Side-chain edits to a minibinder against a bacterial addiction module antitoxin

The starting design was a 94-residue minibinder that set its first and third helices against a bacterial addiction module antitoxin, possibly a single domain of that protein. Every structure and effect on binding described here was computed, not measured in an experiment.

Target sequence: MTNQRIIQVLASATFKRNLRTLAKKYRSIRDDIQPMIEQLEQGELPGDQIPSIGYTVFKLRVRNSDIQKGKSGGYRLIYYVKTATAIILLTIYTKSEQVDMAVKDIQSIITDYEQQ

Starting binder sequence: QEEANIRFNFIDLIFKAIDFEIKGDDKSIAEYLRRIEEAIASLSEAELSNVEEGLTFLIEFLDELDESESKKRVRARAERLLAAIIREMEERRQ

Structure prediction before any mutation:
């Protein structure tokens, strides 16, 4: 690794709203997601790429340290690579509070973000 | 120091806003804004862009809260800082 590039990590309105709600319920959420934010800022792309969505989108699971062992209610975080230097956090939720995200829902979040 | 990370990233401002709403922590957000203000001339283009987005979010976030003297004070400071950030970005393009 000879050079590091500066990566902006930004967020959609949906991500901001969901994070606000989750933070009221799970007081450790900042500590739980911070390592992933740092990975993104360093140019890493954790998680699994979602195919056939028309954008470079990843989904990853993050441990929720405020729930009991067994991983029910862990965080799901979806982000897309907008440019070589810009990552947009699209949404965050727990499985217990939201069913799986449909491709159309993810596409709508991206479209809304880009029209701002 | 390496040029790896942004010092004043947008995500930090999101968490400061949430702490203000949940805990009433207006001191932490005021201190963060002061640090940005003191550092404007030394911020990178990436840092300026992140701070601009974060301050825009903060102002919109505050507008959703009930009125209070601490809200008015934080909002006014955020608006002045946002204007200063925009001026700095414009000056660098000249």
């Amino acid at each position: 690794m000879t050079n590091q590039r500066i990566i902006q990590v930004l967020a959609s309105a949906t991500f901001k709203r969901n994070l606000r709600t989750l933070a009221k319920k799970y007081r450790s959420i900042r500590d739980d997601i911070q390592p992933m934010i740092e990975q993104l800022e360093q140019g890493e792309l954790p998680g699994d790429q979602i195919p056939s969505i028309g954008y470079t989108v990843f989904k990853l699971r993050v441990r929720n340290s405020d729930i009991q062992k067994g991983k029910s209610g862990g965080y799901r975080l979806i982000y897309y690579v907008k440019t070589a230097t810009a990552i947009i956090l699209l949404t965050i939720y727990t499985k217990s509070e939201q069913v799986d995200m449909a491709v159309k829902d993810i596409q709508s979040i991206i479209t809304d973000y880009e029209q701002q | 120091q390496e040029e790896a990370n942004i010092r004043f990233n947008f995500i930090d401002l999101i968490f400061k806003a949430i702490d203000f709403e949940i805990k009433g922590d207006d001191k932490s957000i005021a201190e963060y804004l002061r640090r940005i203000e003191e550092a404007i001339a030394s911020l990178s283009e990436a840092e300026l862009s992140n701070v601009e987005e974060g301050l825009t979010f903060l102002i919109e976030f505050l507008d959703e809260l009930d009125e209070s003297e601490s809200k008015k004070r934080v909002r006014a400071r955020a608006e002045r800082l946002l204007a200063a950030i925009i001026r700095e970005m414009e000056e660098r393009r000249q």

On the binder's first helix, Phe10, Ile11, Phe15, Ile18 and Ile22 covered a strand and a helical surface of the target, while Asp12 paired with target Arg30 and Glu21 with target Arg20 and Lys24. The third helix ran from the target's Gln8 past its Lys16 to its Arg20. All edits were to the binder, each variant being built on the baseline, the best design at that point.

p.Asn9Leu + p.Ile22Leu: a worse binder, as predicted against the starting design. Leucine could not keep the hydrogen bond from loop residue Asn9 to target Glu41. On the first helix, Leu22 still met target Lys24 but left Ala23. Either loss may have mattered.

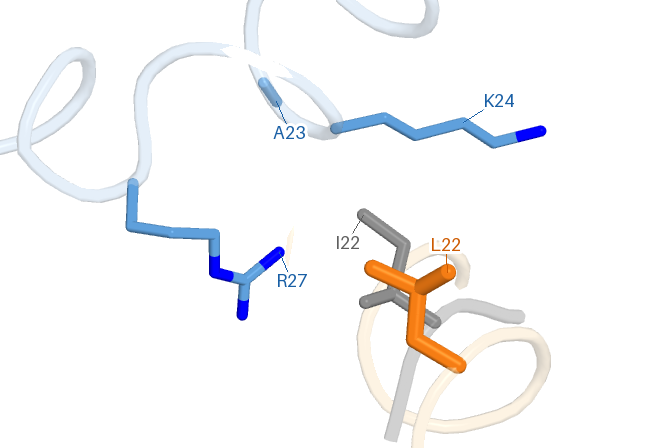
Close-up of p.Ile22Leu with target Ala23, Lys24 and Arg27, the old side chain in gray, the new one in orange and target residues in blue. Each close-up shows one of several predicted models, with close polar atoms joined by dashes; the discussion ignores those that don't recur across predictions.

Flagging p.Glu3Tyr + p.Ile6Asp + p.Ala46Lys: probably indistinguishable from the baseline in predicted binding. In the opening loop, Tyr3 gained a backbone hydrogen bond to target Gln4, while Asp6 gave up contact with target Ile6 and Gln8. Third-helix Lys46 lost alanine's backbone hydrogen bond to that Gln8. The changes may have offset one another.

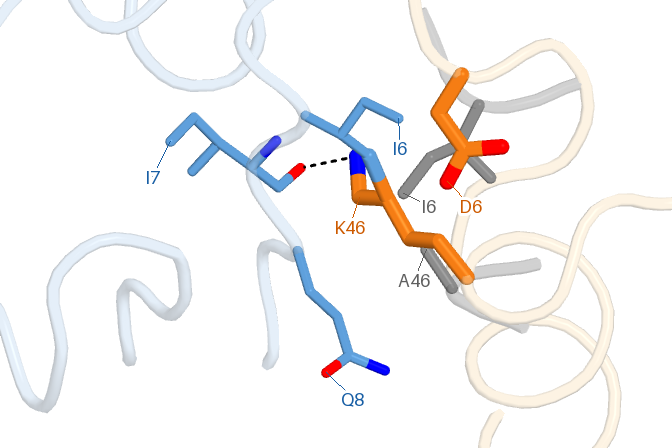
Close-up of p.Ala46Lys and p.Ile6Asp with target Ile6, Ile7 and Gln8.

My read on p.Asn9Thr + p.Phe61Ile: a gain in predicted affinity. Thr9 only grazed target Glu41, so the hydrogen bond there was evidently dispensable. Third-helix Ile61 lay against target Arg20, as phenylalanine had. The contacts did not explain the gain or single out either edit. Both entered the baseline.

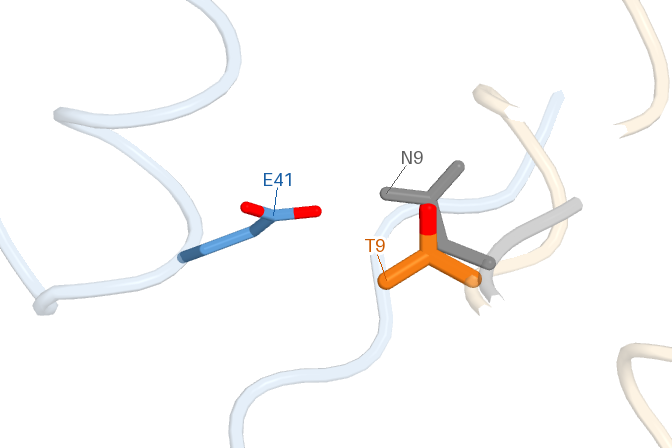
Close-up of p.Asn9Thr with target Glu41.

For the p.Glu64Phe variant, expected binding was weaker than the baseline's. Third-helix Glu64 had formed a salt bridge with target Arg20. The ring still reached the arginine, but nonpolar contact was apparently a poor substitute for an opposite charge.

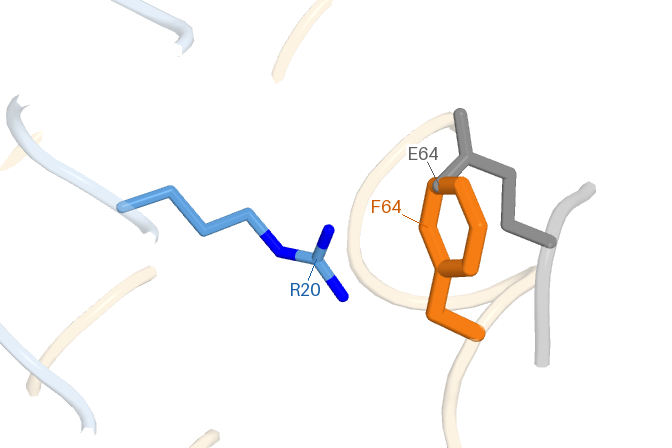
Close-up of p.Glu64Phe with target Arg20.

Against the target, the p.Phe10Trp + p.Glu21Arg + p.Glu53His form was predicted to perform far worse than the baseline. No reliable bound arrangement emerged. Phe10 had rested on target Leu10, Ala11 and Lys16, which third-helix Glu53 only skirted. Replacing Glu21 with a positive residue plausibly repelled its former partners, target Arg20 and Lys24, though no edit was isolated.

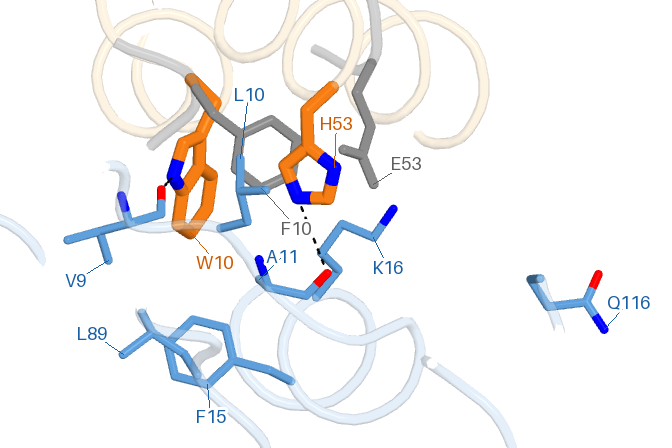
Close-up of p.Phe10Trp and p.Glu53His with target Val9, Leu10, Ala11, Phe15, Lys16, Leu89 and Gln116.

p.Ile18Leu: a worse binder in the prediction. First-helix Ile18 had nestled against target Leu19 and Arg20, whereas leucine merely brushed Ala23. Binder Asn50 also lost a hydrogen bond to target Gln8. The two side chains are isomers, so the site seemed sensitive to where the chain branched.

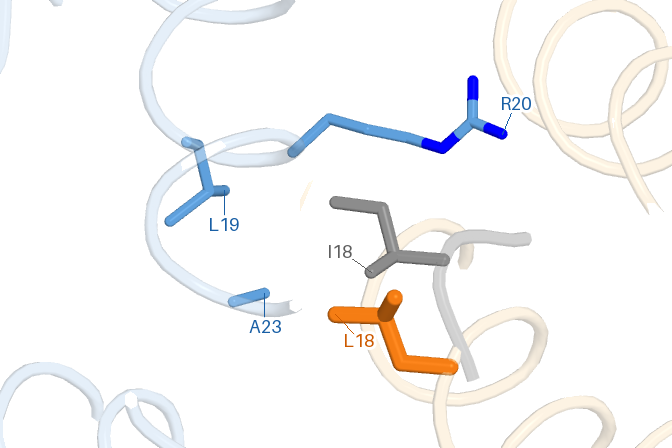
Close-up of p.Ile18Leu with target Leu19, Arg20 and Ala23.

Flagging p.Ile11Ala + p.Ile14Val + p.Phe15Tyr: predicted to be far looser than the baseline. Ala11 lost target Leu89 and scarcely reached Ile37, and Val14 withdrew from target Lys16. Tyr15 kept target Arg30 and Ile33 but lost Leu19. Thinner hydrophobic coverage along the first helix was the likely cause, though the blame could not be divided.

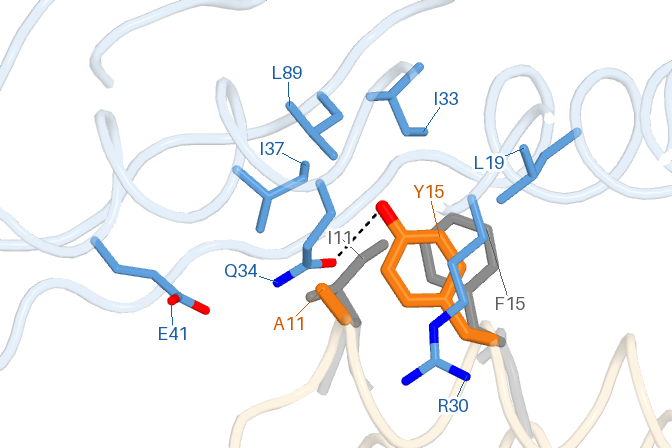
Close-up of p.Phe15Tyr and p.Ile11Ala with target Leu19, Arg30, Ile33, Gln34, Ile37, Glu41 and Leu89.

My read on p.Phe15Glu: a large loss in predicted affinity. The variant could not be placed on the target with confidence. Phe15 had sat among target Leu19, Arg30 and Ile33, and even with that arginine nearby, a carboxylate was probably too costly to bury against leucine and isoleucine.

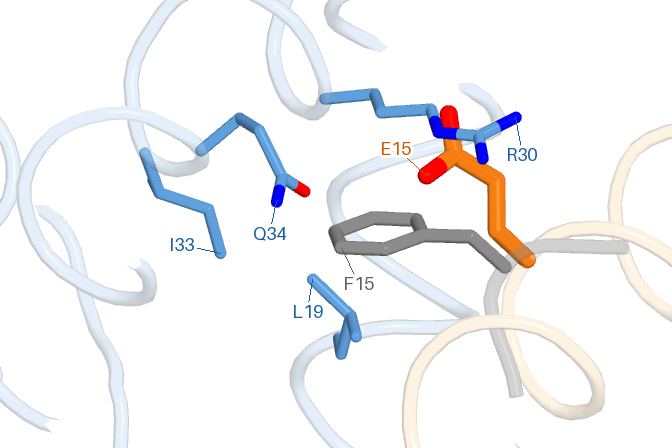
Close-up of p.Phe15Glu, laid onto the earlier design's pose, with target Leu19, Arg30, Ile33 and Gln34.

For the p.Asp12His + p.Ile22Tyr variant, expected binding was weaker than the baseline's. Asp12 had by then been only loosely near target Arg30 and Gln34, and histidine hydrogen-bonded to target Glu41 instead. Tyr22 kept target Ala23 and Lys24, added Arg27 and hydrogen-bonded to the Lys24 backbone. However, binder Ile18 left target Arg20 and binder Glu21 lost its bridge to Lys24, which may have outweighed the additions.

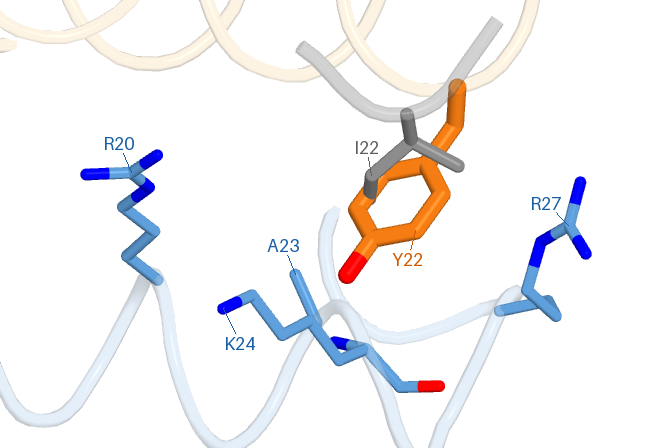
Close-up of p.Ile22Tyr with target Arg20, Ala23, Lys24 and Arg27.

Against the target, the p.Phe57Tyr form was predicted to perform on a par with the baseline, which was retained. Either ring on the third helix leaned on target Lys16, and the added hydroxyl seemed neither to help nor to hinder.

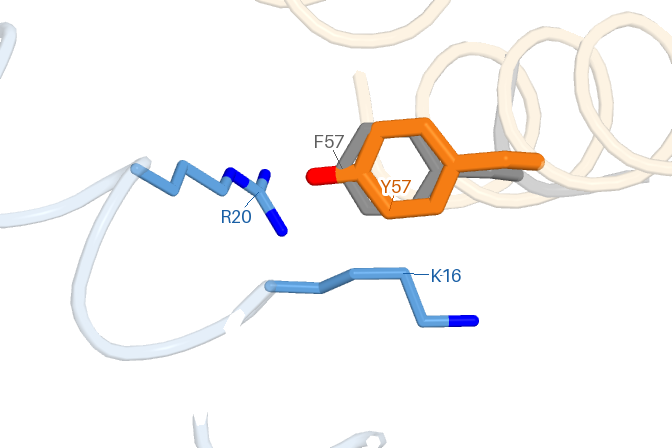
Close-up of p.Phe57Tyr with target Lys16 and Arg20.

p.Asp12Glu + p.Ile18Met + p.Asn50Trp: a predicted worse binder. The longer Glu12 formed a salt bridge with target Arg30. Third-helix Trp50 traded a hydrogen bond to target Gln8 for contact with Gln8 and Leu10. Met18 kept target Leu19 but, like leucine earlier, lost Arg20, making it one suspect.

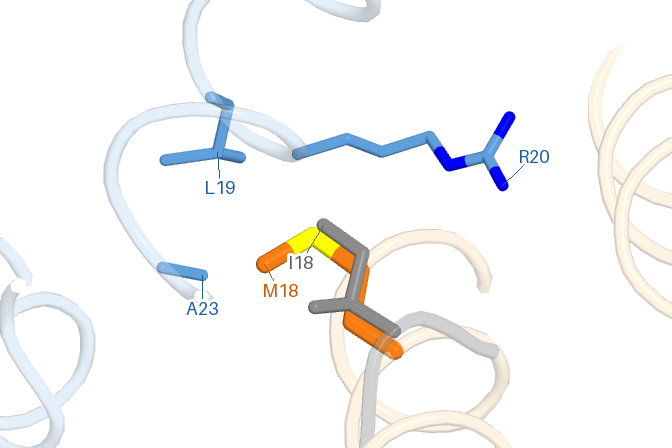
Close-up of p.Ile18Met with target Leu19, Arg20 and Ala23.

Flagging p.Phe10Glu: predicted to be far tighter than the baseline. Phenylalanine had offered target Leu10, Ala11 and Lys16 only a nonpolar surface. Glutamate hydrogen-bonded to the Ala11 backbone and formed a salt bridge with Lys16, while binder Ile6 regained target Ile6 and Gln8. This first-helix position apparently faced polar groups that a ring could not satisfy. The edit was carried forward.

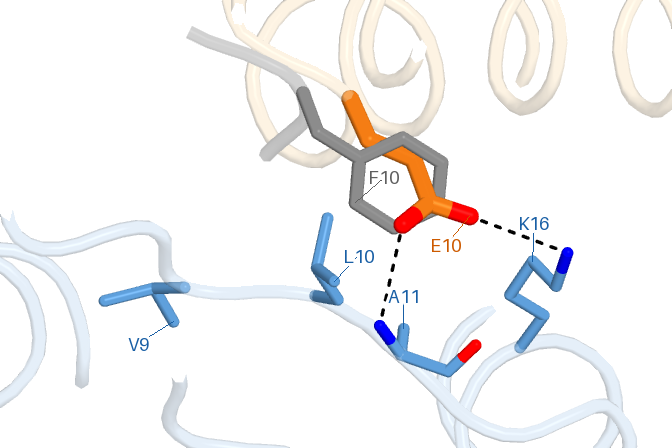
Close-up of p.Phe10Glu with target Val9, Leu10, Ala11 and Lys16.

My read on p.Glu64His: a loss in predicted affinity. The salt bridge to target Arg20 disappeared, and histidine found no lasting partner. Together with the phenylalanine result, this pointed to a need for negative charge here.

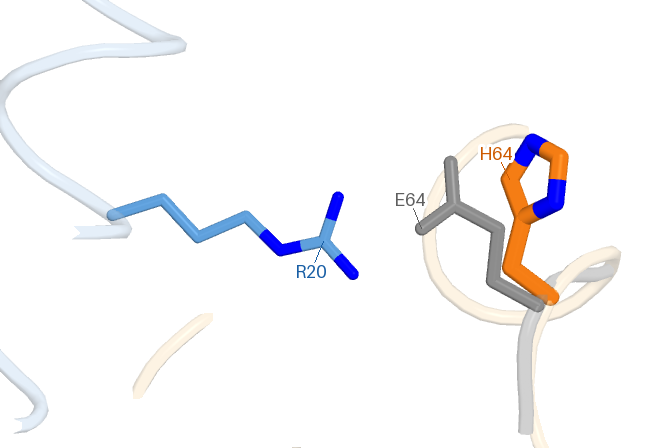
Close-up of p.Glu64His with target Arg20.

For the p.Asp12Glu + p.Phe15Trp + p.Asn50Gly variant, expected binding was stronger than the baseline's. Glu12 again bridged to target Arg30, which binder Lys16 no longer crowded with a like charge. Trp15 kept phenylalanine's partners, reached target Ile29 and hydrogen-bonded to target Gln34. Position 50 stayed marginal near target Gln8. The larger ring and the charge pair were both plausible contributors, and all three edits joined the baseline.

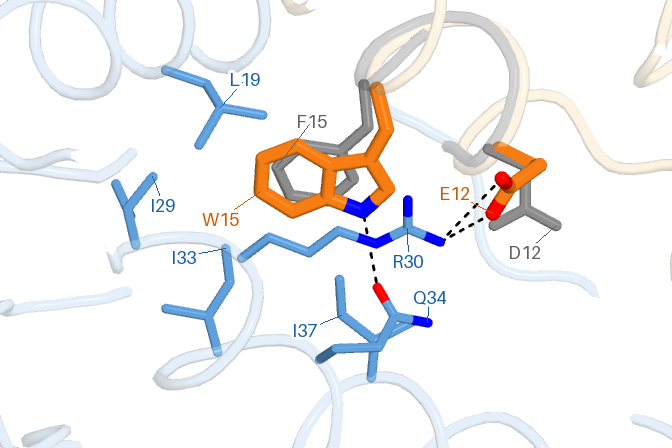
Close-up of p.Phe15Trp and p.Asp12Glu with target Leu19, Ile29, Arg30, Ile33, Gln34 and Ile37.

Against the target, the p.Ile11Met + p.Glu64Asp form was predicted to match the baseline, and was not adopted. Met11 kept target Ile37 and exchanged Val9 for the target's Phe15 and Leu89. Asp64 preserved the bridge to target Arg20. Each position retained its chemical character, which may be why little changed.

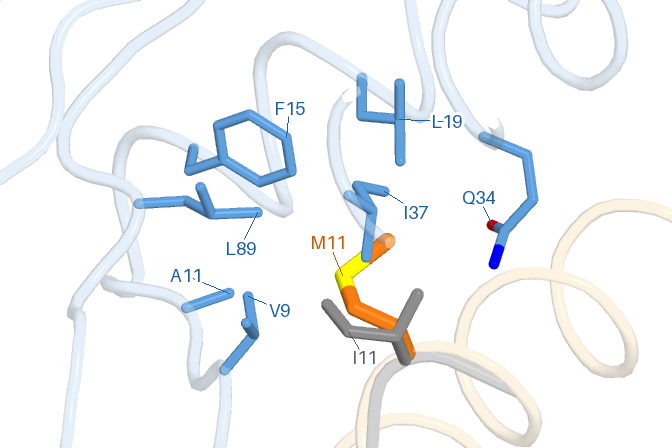
Close-up of p.Ile11Met with target Val9, Ala11, Phe15, Leu19, Gln34, Ile37 and Leu89.

p.Glu21Leu: a worse binder by prediction. Leucine lay against target Lys24 but forfeited the salt bridges to it and Arg20. Neighboring binder residues gained some nonpolar contacts and lost others, evidently without making up for the missing charge.

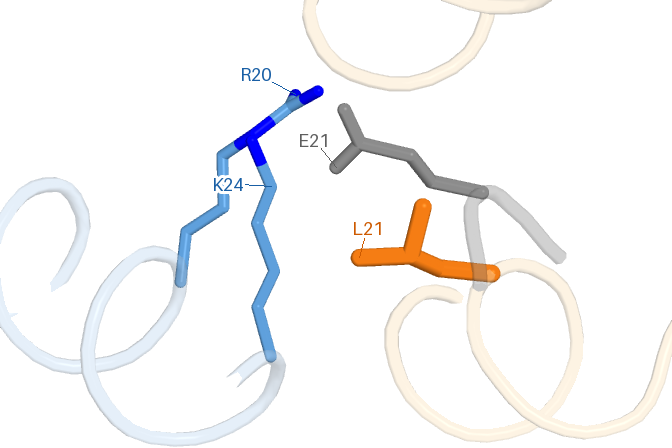
Close-up of p.Glu21Leu with target Arg20 and Lys24.

Flagging p.Phe57Leu: predicted to be far looser than the baseline. Leucine still touched target Lys16, so the contacts alone did not explain the drop. Since tyrosine had been tolerated, an aromatic face may have mattered, perhaps through a cation–π interaction with the lysine.

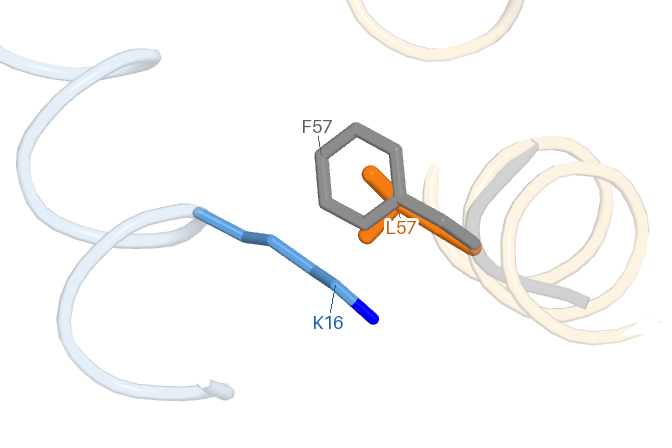
Close-up of p.Phe57Leu with target Lys16.

My read on p.Glu47Gln: probably no real difference in predicted affinity. Third-helix Glu47 had no regular partner, and glutamine only skimmed target Gln8, so the charge seemed unimportant. The baseline stood.

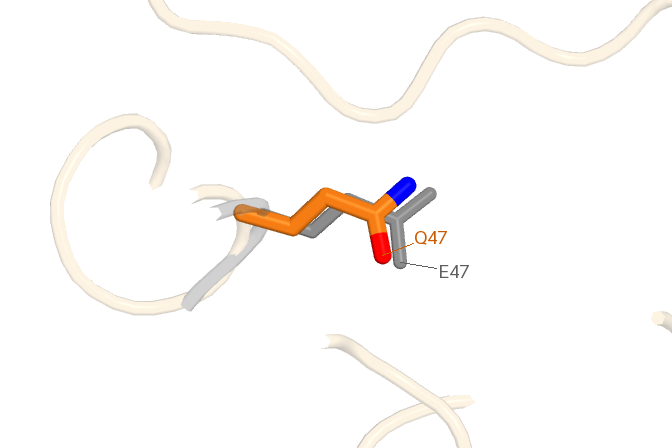
Close-up of p.Glu47Gln, with no target residue near enough to be drawn.

The best design overall carried p.Asn9Thr + p.Phe10Glu + p.Asp12Glu + p.Phe15Trp + p.Asn50Gly + p.Phe61Ile. It was predicted to bind far better than the start, with a confidently modelled interface.

Final binder sequence: QEEANIRFTEIELIWKAIDFEIKGDDKSIAEYLRRIEEAIASLSEAELSGVEEGLTFLIEILDELDESESKKRVRARAERLLAAIIREMEERRQ

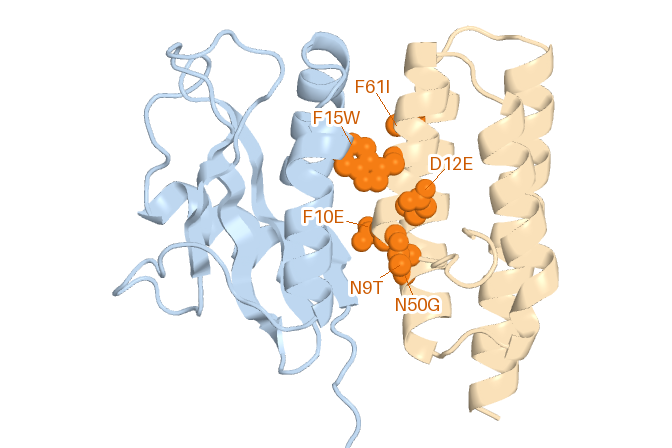
The whole final complex, with the target in pale blue, the binder in pale orange and side chains that differ from the start as orange spheres.

The predictions favored a hydrophobic first helix bordered by acids facing the target's basic residues. Glu10, meeting target Lys16 and the Ala11 backbone, gave the clearest single gain. Glu21 served target Arg20 and Lys24, and an acid at binder position 64 served Arg20. Glu12 met target Arg30, though its own benefit was never isolated.

At the center, the predictions favored a large aromatic at binder position 15 against target Leu19 and Ile33, with tryptophan in the best design. They also favored isoleucine at 18 against target Leu19 and Arg20, and phenylalanine or tyrosine at 57 against target Lys16. Less certainly, they supported isoleucine or methionine at 11 by target Ile37, and keeping isoleucine at 14 and 22. The changes to avoid were an acid at 15, leucine at 18 or 57, and removal of the negative charge at 21 or 64.